Researcher: The target is a helix-turn-helix transcriptional regulator from Bacillaceae, possibly just one domain of it, and the binder is a nanobody. Both are numbered sequentially, without an antibody numbering scheme.

Target: MEIKKKLSEWKKGNPIKKFRKDKGLSQPDVASLLGVSTYTVQRWEDGSVNPSGDNGNKLNELIVGFDDEWKDWKKKRPTV

Starting nanobody: EVQLVESGGGLVQAGGSLRLSCVASGITVEDVVMAWYRQPPGNERDWVATIVQRFKKYADSVKGRFTVSRDNAKNTLYLQMNSLEPEDTATYYCWDKSNKIWGQGTLVTVSS

How does this design sit?

Modeller: Every structure and binding effect here is computed, and none is measured. In CDR2, binder T50, V52, Q53 and F55 cover a hydrophobic patch formed by target F19, L33, L34 and L62, while R54 and K57 hydrogen-bond to target backbone. In CDR1, V33 rests against target K23 and L25, and D31 makes a backbone hydrogen bond to K23. In CDR3, S98 also bonds to K23, and K97 forms a salt bridge with target D29.

Researcher: What does the mutation S98→T in CDR3 do?

Modeller: Predicted binding is stronger. Threonine keeps serine's hydrogen bond to the backbone of target K23 and also packs against that residue, probably thanks to its extra methyl group. This candidate becomes the incumbent, the best design so far.

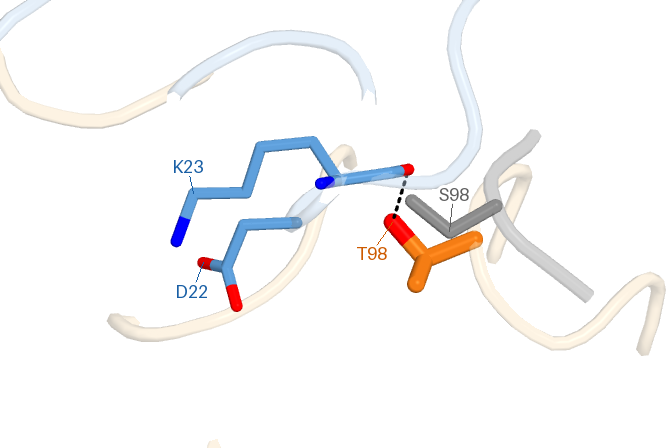
S98→T beside target D22 and K23, with the old side chain gray, the new one orange and target residues blue. Here and below, any dashes link polar atoms that lie close in one sampled model; a bond that most other predictions lack is treated as absent in the text.

Researcher: And D31→E in CDR1?

Modeller: It ranks about the same, so D31 stays. Both acids make the same backbone hydrogen bond to target K23, and the longer side chain finds no new contact.

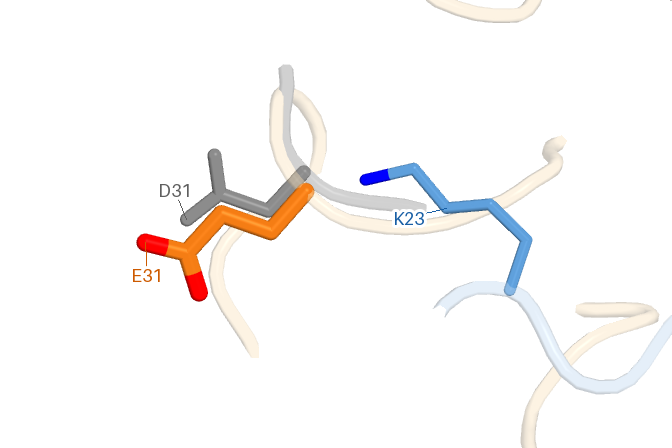
D31→E next to target K23.

Researcher: What about V52→I in CDR2?

Modeller: That is expected to hurt, and valine remains. Isoleucine touches target F19 and L62 just as valine does, so the contacts leave the drop unexplained.

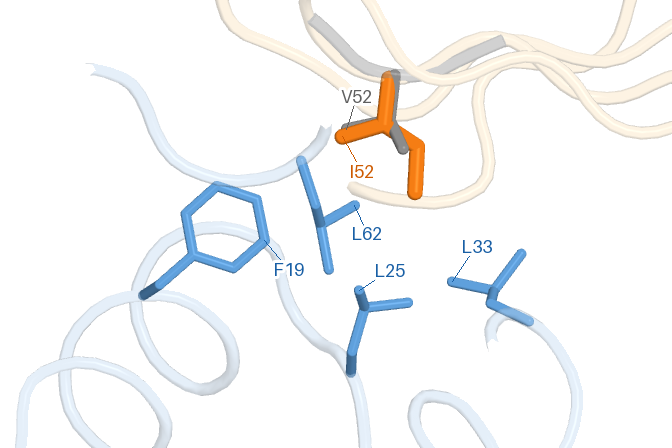
V52→I among target F19, L25, L33 and L62.

Researcher: How does F55→I, in the same loop, compare?

Modeller: It ranks worse and is dropped. Phenylalanine spans target L33, L34, K58, E61 and L62, whereas isoleucine reaches only L62. Binder V52 and Q53 shift their packing, T50 leaves target L33, and R54 loses its bond to target N60. The broad ring seems to hold the loop in position.

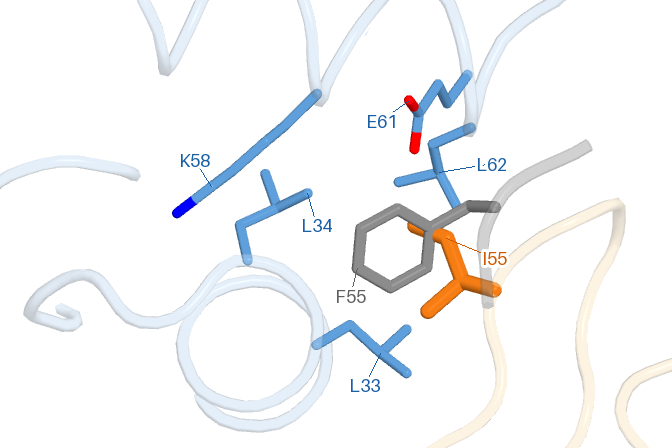
F55→I with target L33, L34, K58, E61 and L62.

Researcher: What happens with T98→I?

Modeller: Predicted binding is weaker, so threonine stays. Isoleucine still packs against target K23, but has no hydroxyl, and the hydrogen bond disappears. Binder V33 also loses touch with target K23, and V52 with F19. Packing alone appears insufficient here.

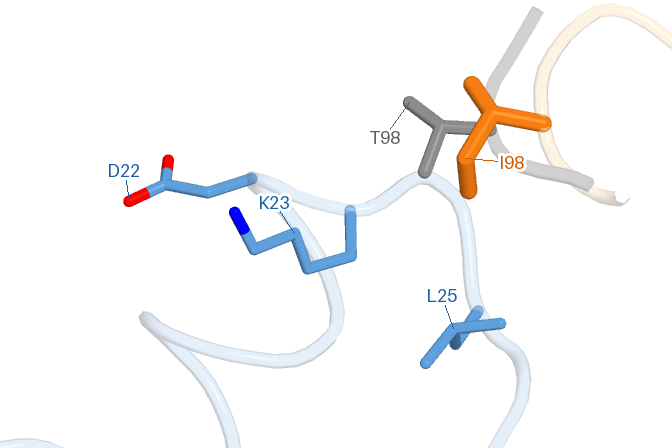
T98→I near target D22, K23 and L25.

Researcher: And Q53→Y in CDR2?

Modeller: This is predicted to improve binding, and Y53 joins the incumbent. Glutamine touches only target L62, while tyrosine lies along E61, L62, I63 and V64. Covering more of this largely nonpolar stretch plausibly accounts for the gain.

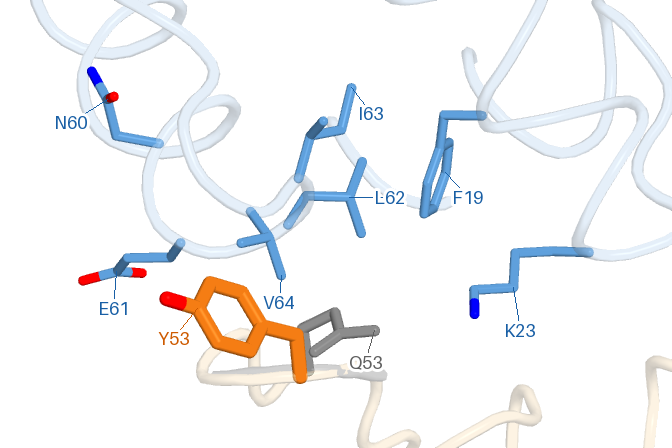
Q53→Y with the target stretch from N60 to V64, plus F19 and K23.

Researcher: What does Y53→N do from there?

Modeller: It ranks better, and N53 is carried forward. Asparagine gives up much of the ring's packing, but keeps target V64 and adds a hydrogen bond to the backbone of L62. A short, well-placed amide may be worth more here than broad coverage.

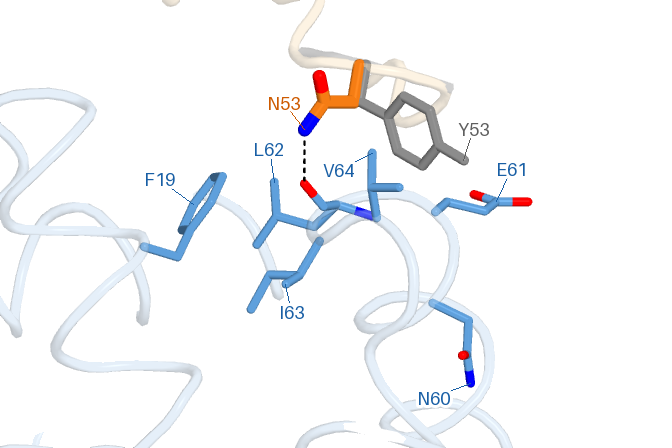
Y53→N beside target F19 and N60 through V64.

Researcher: How does T98→E fare?

Modeller: It is predicted to impair binding, and the incumbent stands. Glutamate touches target K23 but loses the backbone hydrogen bond, and binder K97 stops packing against target D29. A carboxylate cannot donate a hydrogen bond as a hydroxyl can, and no salt bridge with the lysine appears in exchange.

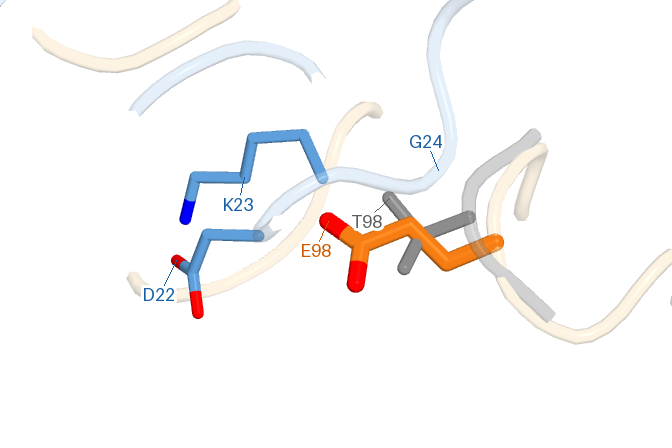
T98→E near target D22, K23 and G24.

Researcher: What about V52→Y?

Modeller: Predicted binding is much weaker, so valine is kept. In the incumbent it packs only against target F19; tyrosine adds K23 and L62. However, binder V33 loses target K23, T50 loses L33, and N53 loses its bond to L62, with only some packing of binder K57 on target S32 gained elsewhere. The ring probably crowds its neighbours out of place.

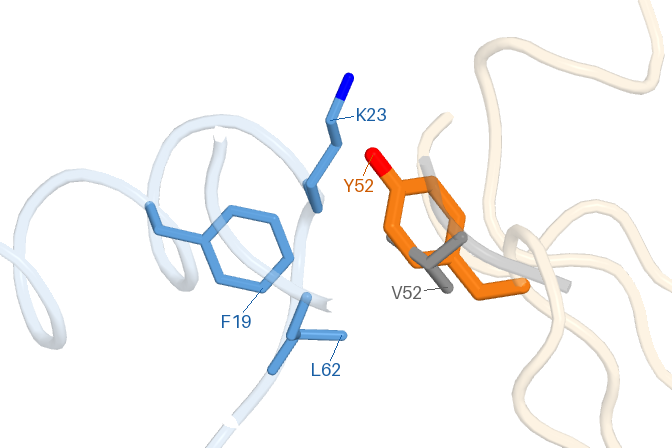
V52→Y among target F19, K23 and L62.

Researcher: And K57→H in CDR2?

Modeller: That candidate ranks far worse and is set aside. The incumbent's lysine hydrogen-bonds to the backbone of target S32 and lies against L33. Histidine only grazes both, apparently lacking the reach of a long, flexible chain.

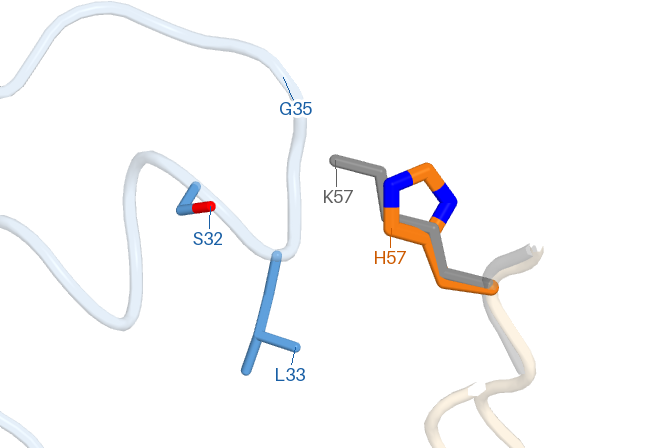
K57→H beside target S32, L33 and G35.

Researcher: How does V52→F compare with the incumbent?

Modeller: It is expected to hurt badly, so V52 stays. Like tyrosine, phenylalanine extends beyond target F19 to K23 and L62, and costs the same contacts at binder V33, T50 and N53. That points to bulk rather than tyrosine's hydroxyl, and a tight space would also fit the milder loss with isoleucine.

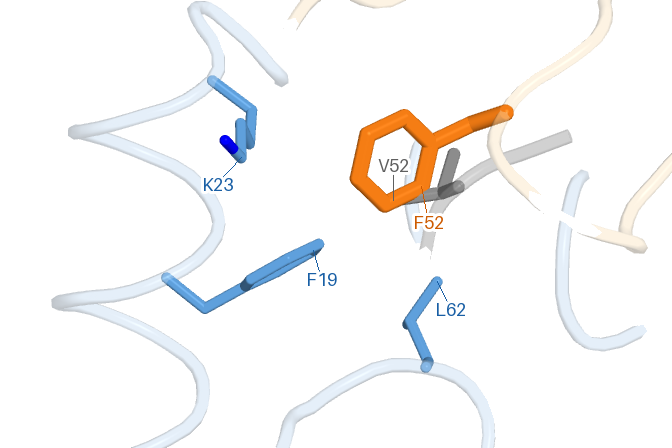
V52→F with target F19, K23 and L62.

Researcher: What does N53→S do?

Modeller: It ranks worse, leaving asparagine in place. Serine packs against target L62 and bonds to the backbone of E61, but gives up the L62 hydrogen bond and the V64 contact. Both tyrosine and asparagine reach V64 while glutamine and serine do not, so that contact may matter.

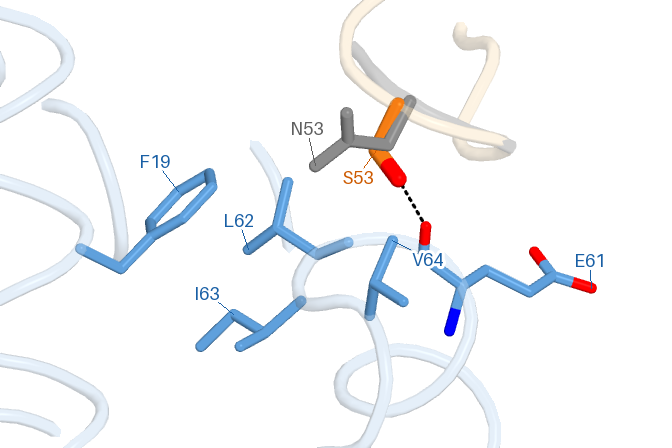
N53→S near target F19 and E61 through V64.

Researcher: And K57→S?

Modeller: Predicted binding is weaker, and lysine is retained. Serine loses the bond to target S32 and only brushes L33. It seems too short to bridge the gap.

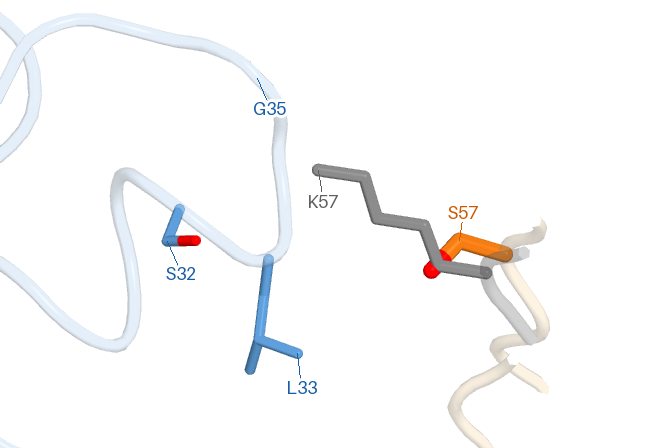
K57→S next to target S32, L33 and G35.

Researcher: What about V33→T in CDR1?

Modeller: This is predicted to impair binding sharply, so it is not adopted. Valine packs against target K23 and L25, while threonine scarcely meets either, and binder T98 loses its packing on K23. The two side chains are similar in shape, which suggests a hydroxyl is a poor partner for leucine and the hydrocarbon stem of lysine.

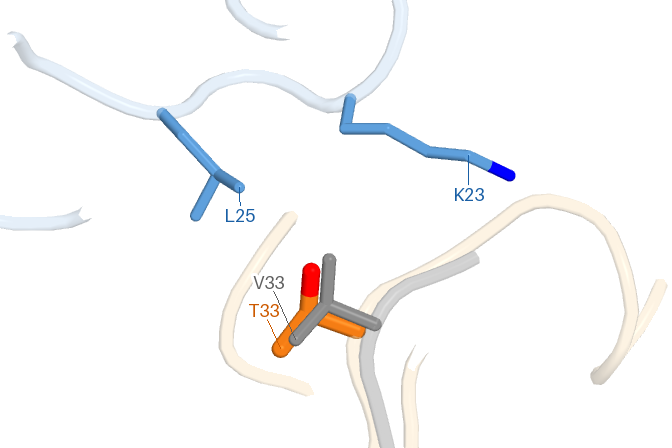
V33→T beside target K23 and L25.

Researcher: How does T98→P fare?

Modeller: It ranks far worse, and threonine stays. The hydrogen bond to target K23 goes, along with nearly all the packing. Proline has neither a hydroxyl nor a backbone NH to donate, and its ring may also distort CDR3.

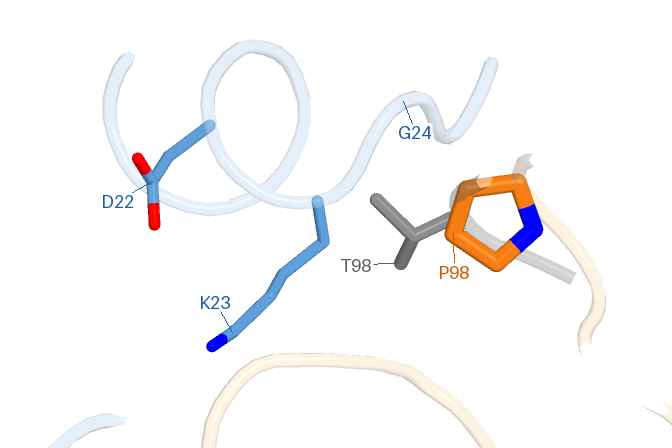
T98→P with target D22, K23 and G24.

Researcher: What happens with K57→N?

Modeller: It is expected to hurt, so the incumbent is unchanged. Asparagine bonds to the backbone of target L33, but forfeits lysine's bond to S32 and its packing on L33. All three replacements are shorter and lack lysine's full positive charge, so reach, charge or both could matter.

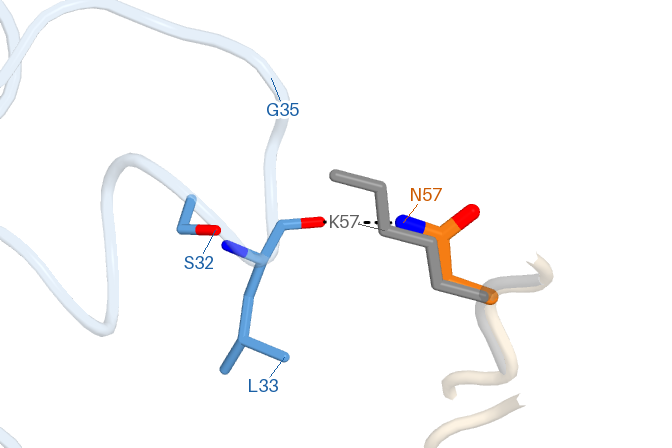
K57→N near target S32, L33 and G35.

Researcher: And V33→W?

Modeller: Predicted binding is far weaker, and valine remains. Tryptophan keeps target L25 and reaches D29 and L33, but abandons K23. Binder K97 stops packing against target D29, and K57 trades its packing on L33 for a backbone hydrogen bond. The large ring appears to intrude on its neighbours. Like threonine, it loses valine's close fit with target K23.

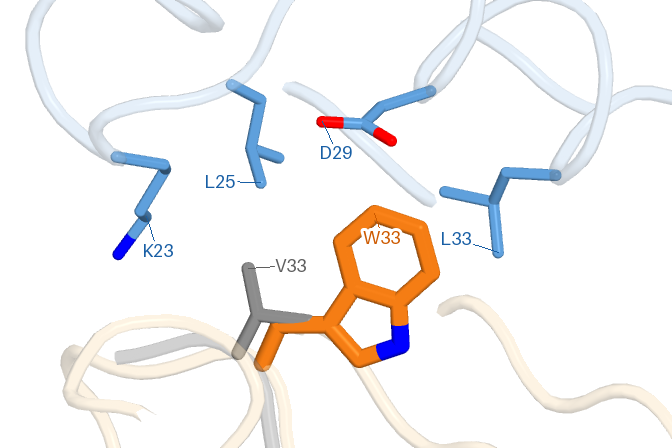
V33→W among target K23, L25, D29 and L33.

Researcher: Which design comes out best overall?

Modeller: The one carrying S98→T and Q53→N, the latter reached by way of tyrosine. It ranks far better than the start, and its interface is predicted with confidence.

Final nanobody: EVQLVESGGGLVQAGGSLRLSCVASGITVEDVVMAWYRQPPGNERDWVATIVNRFKKYADSVKGRFTVSRDNAKNTLYLQMNSLEPEDTATYYCWDKTNKIWGQGTLVTVSS

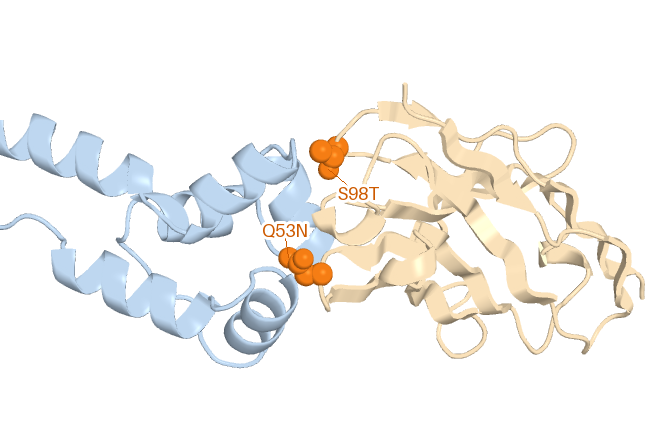
The final complex, with the target pale blue, the binder pale orange and the side chains that differ from the start as orange spheres.

Researcher: What does this target want from a binder?

Modeller: The predictions favor snug hydrophobic packing surrounded by hydrogen bonds to the target's backbone. The packing comes from a broad aromatic at binder position 55, over target L33, L34 and L62, and from compact valines at 52, against target F19, and at 33, against target K23 and L25. Around these, they favor binder T98 bonding to and packing against target K23, N53 reaching target L62 and V64, and a long lysine at 57 reaching target S32. Binder T50, R54 and the K97 salt bridge to target D29 are present but never varied, and position 31 accepts either acid.

The predictions disfavor extra bulk at binder positions 33 and 52, a polar group at 33, smaller side chains at 55 and 57, serine in place of N53, and losing the hydroxyl at 98. A larger side chain that gains contacts by displacing its neighbours is expected to cost more than it adds.